Designing a minibinder against nucleoredoxin-like protein 2

A tryptophan, just ahead of a pair of cysteines separated by two prolines, marks this site on nucleoredoxin-like protein 2 from jawed vertebrates. The starting binder is a 65-residue miniprotein. All structures and outcomes here come from prediction rather than measurement, and real binding may differ.

Target sequence: MVDVFAGHMLVNRDGEVVDPEAALKNKVVGIYFSGGWCPPCRDFTPRLCEFYTELMLETEPAAQFEIVFVSSDKSQADMESYIAAMHGDWLALPWKDQYKTELKKKYTITAIPKLVIVKQNGDVITDKGRKQIRAYGLACFRNWIEVADVFQNFSSE

Starting binder sequence: QSLEERLEEIVREYAGTGDLQALLEEALRVARERVGEDAELVEDENDNYYFYFHGERIELPLPKQ

Modelled complex:
């Protein structure tokens, strides 16, 4: 089984290098295609930040979920400005990594914003993550995890 | 000949096919020929699609689903 980001580095919001094998292990991954110049992206990103924050910081045990931002910004400076102004504490593909072109082709990305929910190996759970979050909020993660080969226990009886 | 006129033609040509993905791909290809490879298609919260270039936008007037 080959992880979707194998052979690539990721960065956190502070620009520090993160190993995707460690960071995405046993997780549902949201691949977020977006750009700061894009008004609907700026409308959705705060909602995604609220969703992510509740899953990652308030759930016990912490939700097995991670977001990887894939930028359509026009420069590294624009990408970094967008992350600093609006993003949650998730990961990104580095600006210079041309893997973004392959990912857009793999997931047939024609329009942004797009949030594709995938298994660790990149198999699609849903390509409607943005719409599902808007419609169902946190409940949609439960549905995603049931499809994935990911072990998650939300129970506190 | 304008980009807007070409996009309207693309929408009309593909409207009867029901193939939204093919329509979006052709519209994106044509937009990139006219304004550059950096052109990107945007989807808003109401399932409307448009191009966004240098602060201007051109909508794809698709029938509502």

The binder's first strand runs past the target's W37, C38, P39 and P40 and pairs with the backbone of target I112. Its second helix lies against target T108 and T110, while several of its acidic residues face target R130, K131 and R134. Each mutant is made from the best design so far, initially the starting binder, and edited positions are always the binder's.

Mutant 1. The edits are L to E at position 28, in the second helix, and D to Y at position 44, in the first strand. L28 rests on target T110, and D44 on target P40. Predicted affinity turns out lower, so neither is kept. E28 only grazes T110, and Y44 finds no partner beyond P40. The helix probably gives up nonpolar contact for little return.

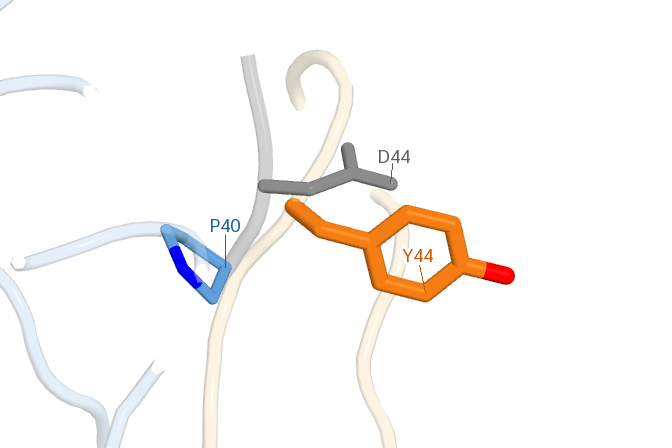
D to Y at position 44 beside target P40, with the old side chain gray, the new one orange and target residues blue. The close-ups each come from a single predicted structure, whose polar contacts are dashed; the description keeps to bonds found in a majority of the models.

Mutant 2. Here Q goes to W at position 21 and L to R at position 41. Q21, in the second helix, touches target T108 and hydrogen bonds to T110. L41, in the first strand, sits against target T110 and A111 and pairs backbones with I112. The model expects greatly diminished binding, and the pair is dropped. No reliable placement emerges. A charge in leucine's snug position could be responsible, as could the bulky tryptophan.

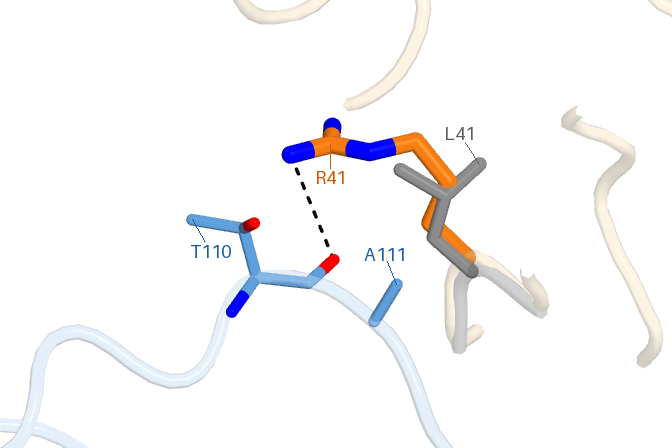
L to R at position 41, with target T110 and A111.

Mutant 3. This has L to I at position 24 and E to Y at position 43. Helical L24 leans on target T110. Strand residue E43 pairs backbones with target I112 and forms salt bridges to R130 and K131. In the model the edits appear highly detrimental to binding, and both are discarded. I24 still meets T110. Y43 keeps the backbone pairing, lies against both basic residues and hydrogen bonds to K131, but neutral tyrosine apparently cannot replace the salt bridges. Binder L28 also leaves T110, and binder D38 loses its backbone hydrogen bond to target K74.

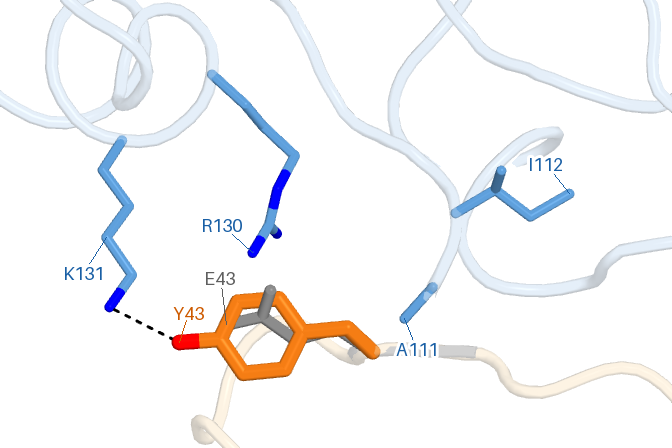
E to Y at position 43, with target I112, R130 and K131.

Mutant 4. Q to A at position 21 removes the side chain touching target T108 and T110, and E to D at position 43 shortens the acid bridging target R130 and K131. Next to the best design so far, this mutant is predicted to bind worse, and it is set aside. A21 has no lasting contact. D43 holds I112 and R130, but both it and binder D47 lose their bridges to K131, though binder E45 now touches R130. Reach may matter as well as charge.

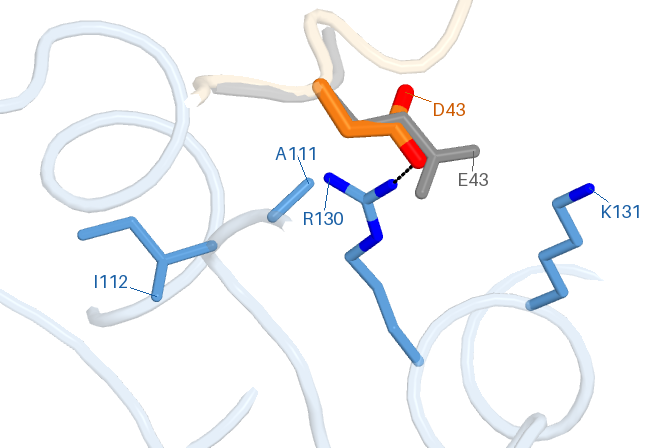
E to D at position 43, with target I112, R130 and K131.

Mutant 5. The edits are L to F at position 23 and R to M at position 34, both second-helix residues without stable target contact. Modeling suggests that the binder gains affinity, and this becomes the best design so far. Neither new residue engages the target, so contacts do not explain the gain. Better packing within the binder is one possibility.

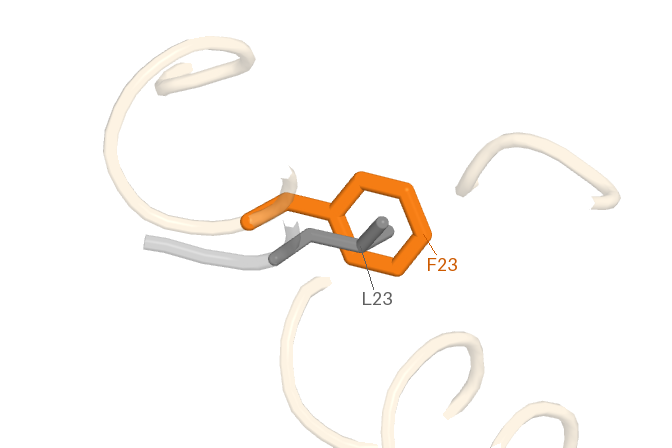
L to F at position 23, with no target residue near enough to draw.

Mutant 6. G goes to D at position 18, in a loop, and F back to L at position 23. Neither old residue holds the target. There is reason to expect weaker binding, so G18 and F23 stay. The replacements make no steady contact either, but binder Q21 loses its hydrogen bond to target T110 while binder Y50 picks up target P40. Either edit might subtly shift the second helix.

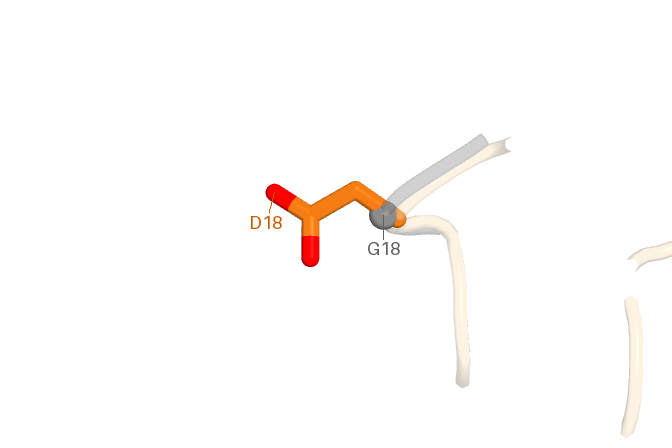
G to D at position 18, with no target residue in range.

Mutant 7. This pairs L to Y at position 24 with D to W at position 44, replacing residues that rest on target T110 and P40 respectively. Computed affinity turns out much lower, and the mutant is discarded. W44 covers both P39 and P40, whereas Y24 only brushes T110. Aromatic rings often stack well on proline, but here any benefit seems outweighed, perhaps by a looser helix or the lost negative charge.

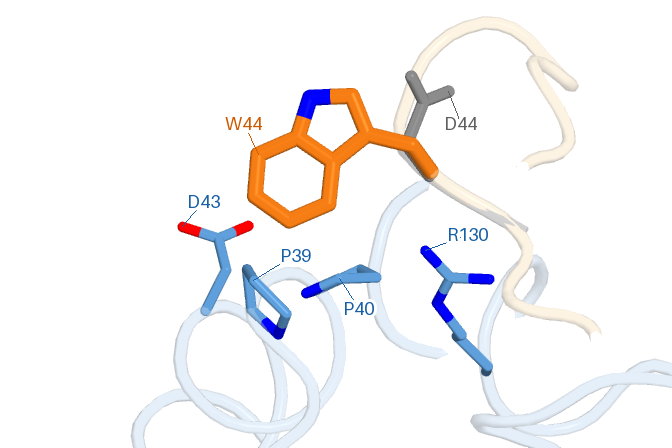
D to W at position 44, with target P39, P40, D43 and R130.

Mutant 8. The edits are L to E at position 41, which contacts target T110 and A111, and E to R at position 43, which bridges target R130 and K131. Both flank the backbone pairing with target I112. The model expects sharply diminished binding, and neither is kept. It cannot settle on a docked arrangement. Plausibly, glutamate is costly to bury and arginine is repelled by the basic patch.

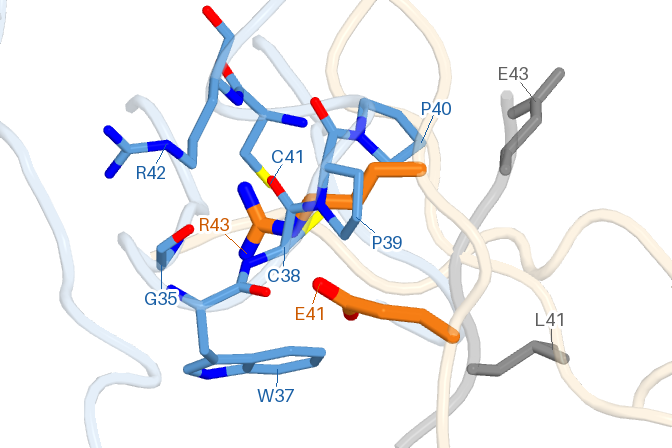
L to E at position 41 and E to R at position 43, overlaid on the earlier design's pose, with target residues including W37, C38, P39 and P40.

Mutant 9. L goes to W at position 41, against target T110 and A111, and Y to I at position 52, where the second strand touches target W37 and P39. The edits appear very detrimental to predicted binding and are dropped. The binder's position is again uncertain. Tryptophan is nonpolar but may be too large, while isoleucine lacks tyrosine's flat face for stacking.

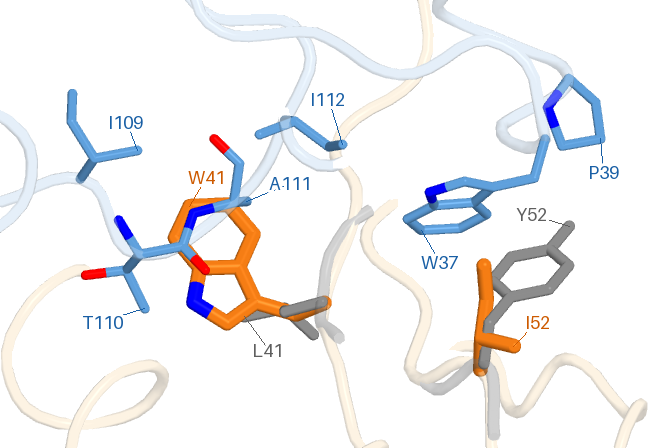
L to W at position 41 and Y to I at position 52, overlaid on the earlier design's pose, with target W37, P39, T110 and A111.

Mutant 10. M returns to R at position 34, and K goes to R at position 64, near the chain's end. Neither has a regular target partner. Next to the best design so far, this mutant is predicted to bind about equally well, and it is not adopted. Both arginines stay off the target, and binder E45 stops packing against target R134. This hints that F23 matters more than M34 in mutant 5, although the second edit clouds the comparison.

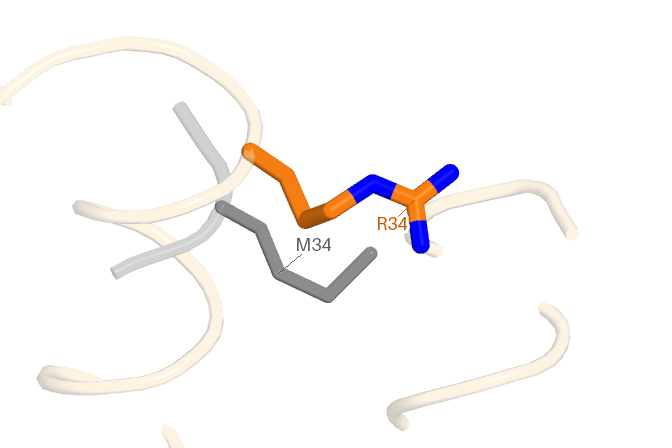
M to R at position 34, with no target residue close enough to show.

Mutant 11. The edits are E to M at position 25, a helix residue skimming target T108 and T110, and V to I at position 42, a strand residue nestled against target W37, C38 and P40. Modeling suggests that the binder loses affinity, so both are rejected. M25 contacts the threonines more fully and I42 keeps valine's partners, but binder D44 loses P40 and binder Y52 loses P39. The extra carbon at position 42 may push the sheet off the prolines.

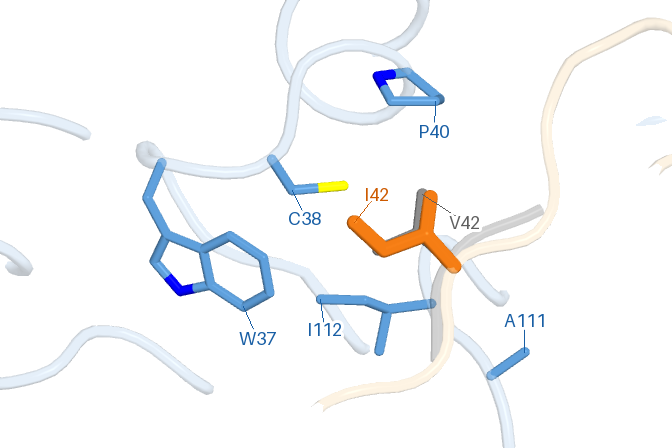
V to I at position 42, with target W37, C38 and P40.

Mutant 12. V goes to L at position 35, in the second helix, and R to M at position 57, in the third strand. Neither old residue makes sustained target contact. There is reason to expect stronger binding, and both edits join the best design so far. L35 remains off the target, while M57 settles onto target P39, and binder E45 no longer packs against target R134. Flexible, nonpolar methionine suits a proline ring and is the likelier contributor, though L35 could help indirectly.

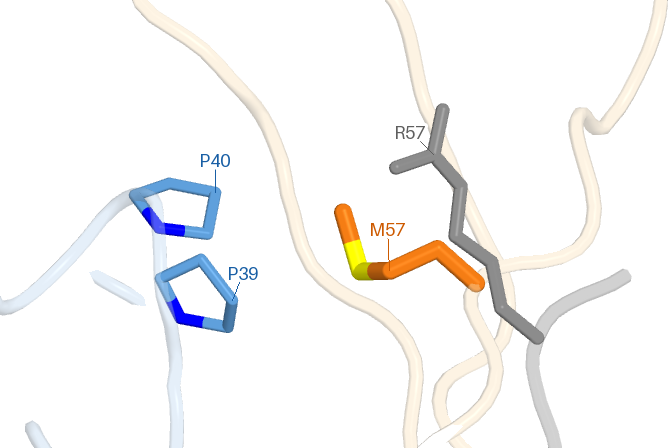
R to M at position 57, with target P39 and P40.

Mutant 13. This has E to R at position 13, a first-helix residue clear of the target, and E to D at position 45, a loop residue with a backbone hydrogen bond to target R134. Predicted affinity turns out essentially unchanged, so the best design so far stands. R13 finds no partner. D45 keeps the hydrogen bond, packs against R134 and adds salt bridges to it and R130. Exposed ion pairs may gain little because they compete with water.

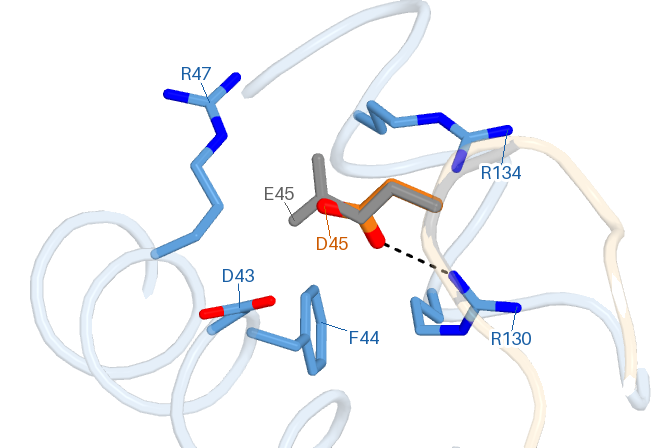
E to D at position 45, with target residues including R130 and R134.

Mutant 14. The edits are E to N at position 40, a first-strand residue lying on target W37, and E to R at position 43, the partner of target I112, R130 and K131. The model expects severely diminished binding, and neither is retained. No dependable complex is predicted. R43 is shared with mutant 8, which strengthens the case for charge repulsion without clearing N40.

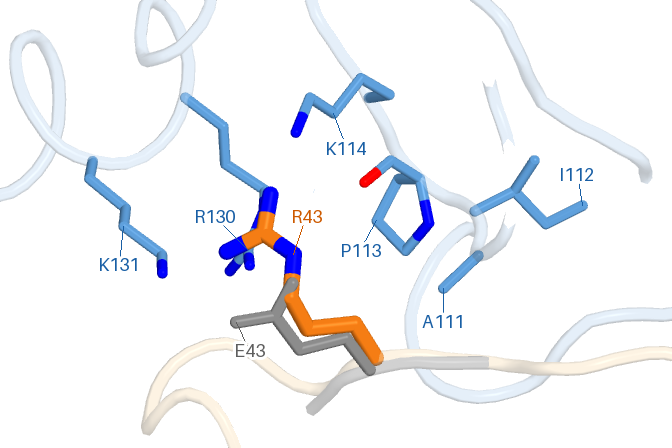
E to R at position 43, overlaid on the earlier design's pose, with target I112, R130 and K131.

Mutant 15. L goes to V at position 28, now only grazing target T110, and D to E at position 44, on target P40. The edits appear detrimental to modeled binding and are left behind. Both contacts persist, and binder E45 regains its packing on target R134, so the interface offers no clear explanation. Valine's lower preference for helices might contribute.

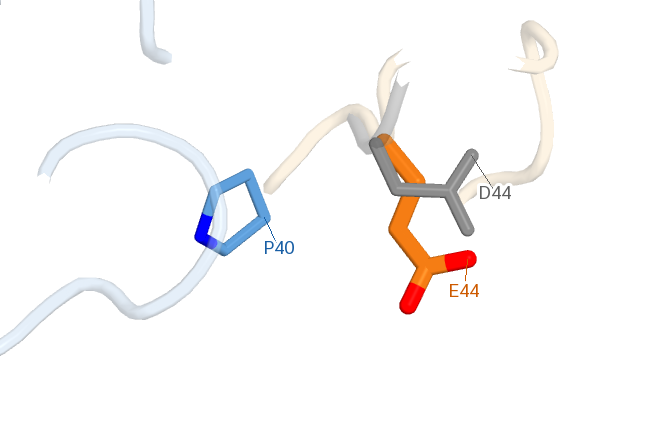
D to E at position 44, with target P40.

Mutant 16. This combines L to K at position 24, now lightly touching target T110, with E to Q at position 43, the acid between target R130 and K131. Next to the best design so far, the mutant is predicted to bind worse and is not kept. K24 still skims T110. Q43 keeps the backbone pairing with target I112 and hydrogen bonds to R130, but both salt bridges vanish. Glutamine has glutamate's length, suggesting that the charge counts, though K24 may share the blame.

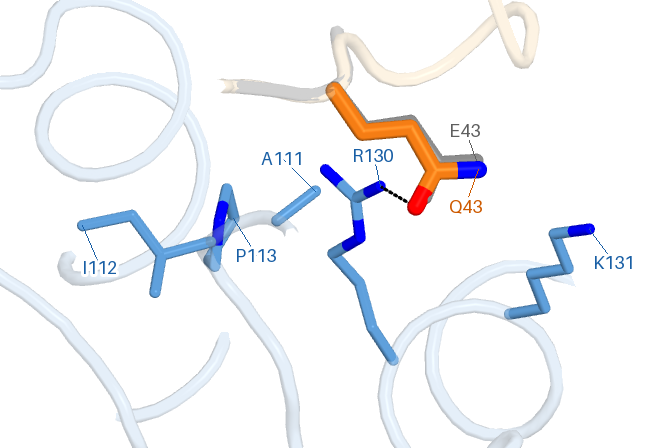
E to Q at position 43, with target I112, R130 and K131.

Mutant 17. The edits are E to A at position 25, which brushes target T108 and T110, and V to A at position 42, which fits against target W37, C38 and P40. Modeling suggests a large loss of affinity, and both are discarded. A25 only grazes T110, and A42 retains just P40. Binder Q21 also loses T108, and binder Y52 loses P39. Together with mutant 11, this suggests that position 42 needs a side chain of just valine's size.

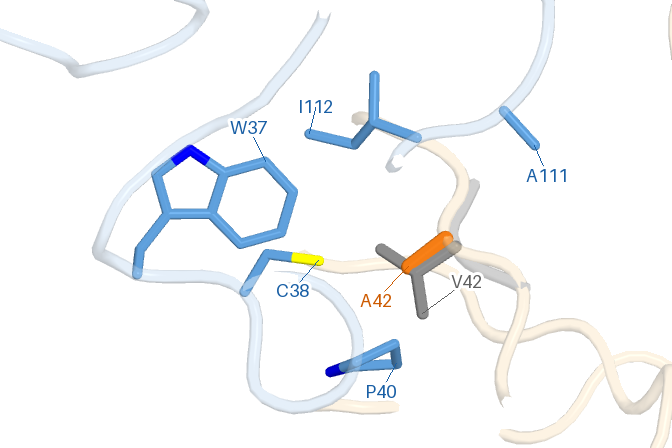
V to A at position 42, with target W37, C38 and P40.

The best design overall is mutant 12, carrying L to F at position 23, R to M at position 34, V to L at position 35 and R to M at position 57. Its interface is confidently modeled, and it is predicted to bind far better than the starting binder.

Final binder sequence: QSLEERLEEIVREYAGTGDLQAFLEEALRVAREMLGEDAELVEDENDNYYFYFHGEMIELPLPKQ

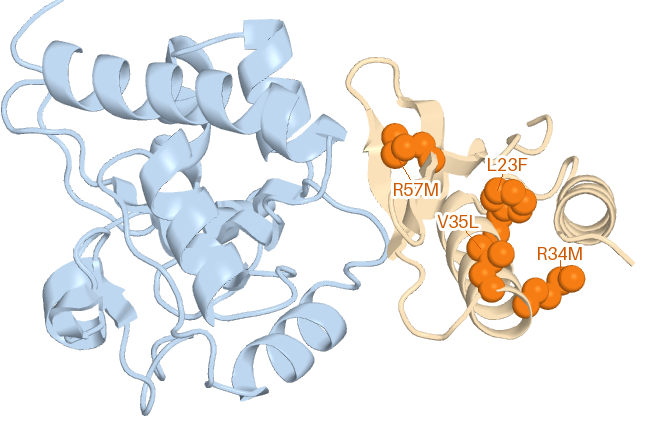
The final complex, with the target pale blue, the binder pale orange and side chains that differ from the start as orange spheres.

Because every mutant carries two edits, the preferences of single positions remain inferences. The predictions favor a binder strand paired with the backbone of target I112, with three side chains carrying the interface: a leucine at position 41 against target T110 and A111, a valine at position 42 against target W37, C38 and P40, and a glutamate at position 43, long enough to reach both target R130 and K131.

Around this core, they favor binder Y52 and a nonpolar residue such as M57 over target P39, a small acid at position 44 beside target P40, and binder Q21 hydrogen bonding to target T110. Binder D47 adds salt bridges to target K131 and R134, and either acid serves at position 45. Away from the interface, F23 seems worth keeping, as do the helix leucines at positions 24 and 28 on its edge. The predictions argue against charge or bulk at position 41, resizing position 42, large rings at position 44, and shortening, neutralizing or, above all, reversing the charged side chain at position 43.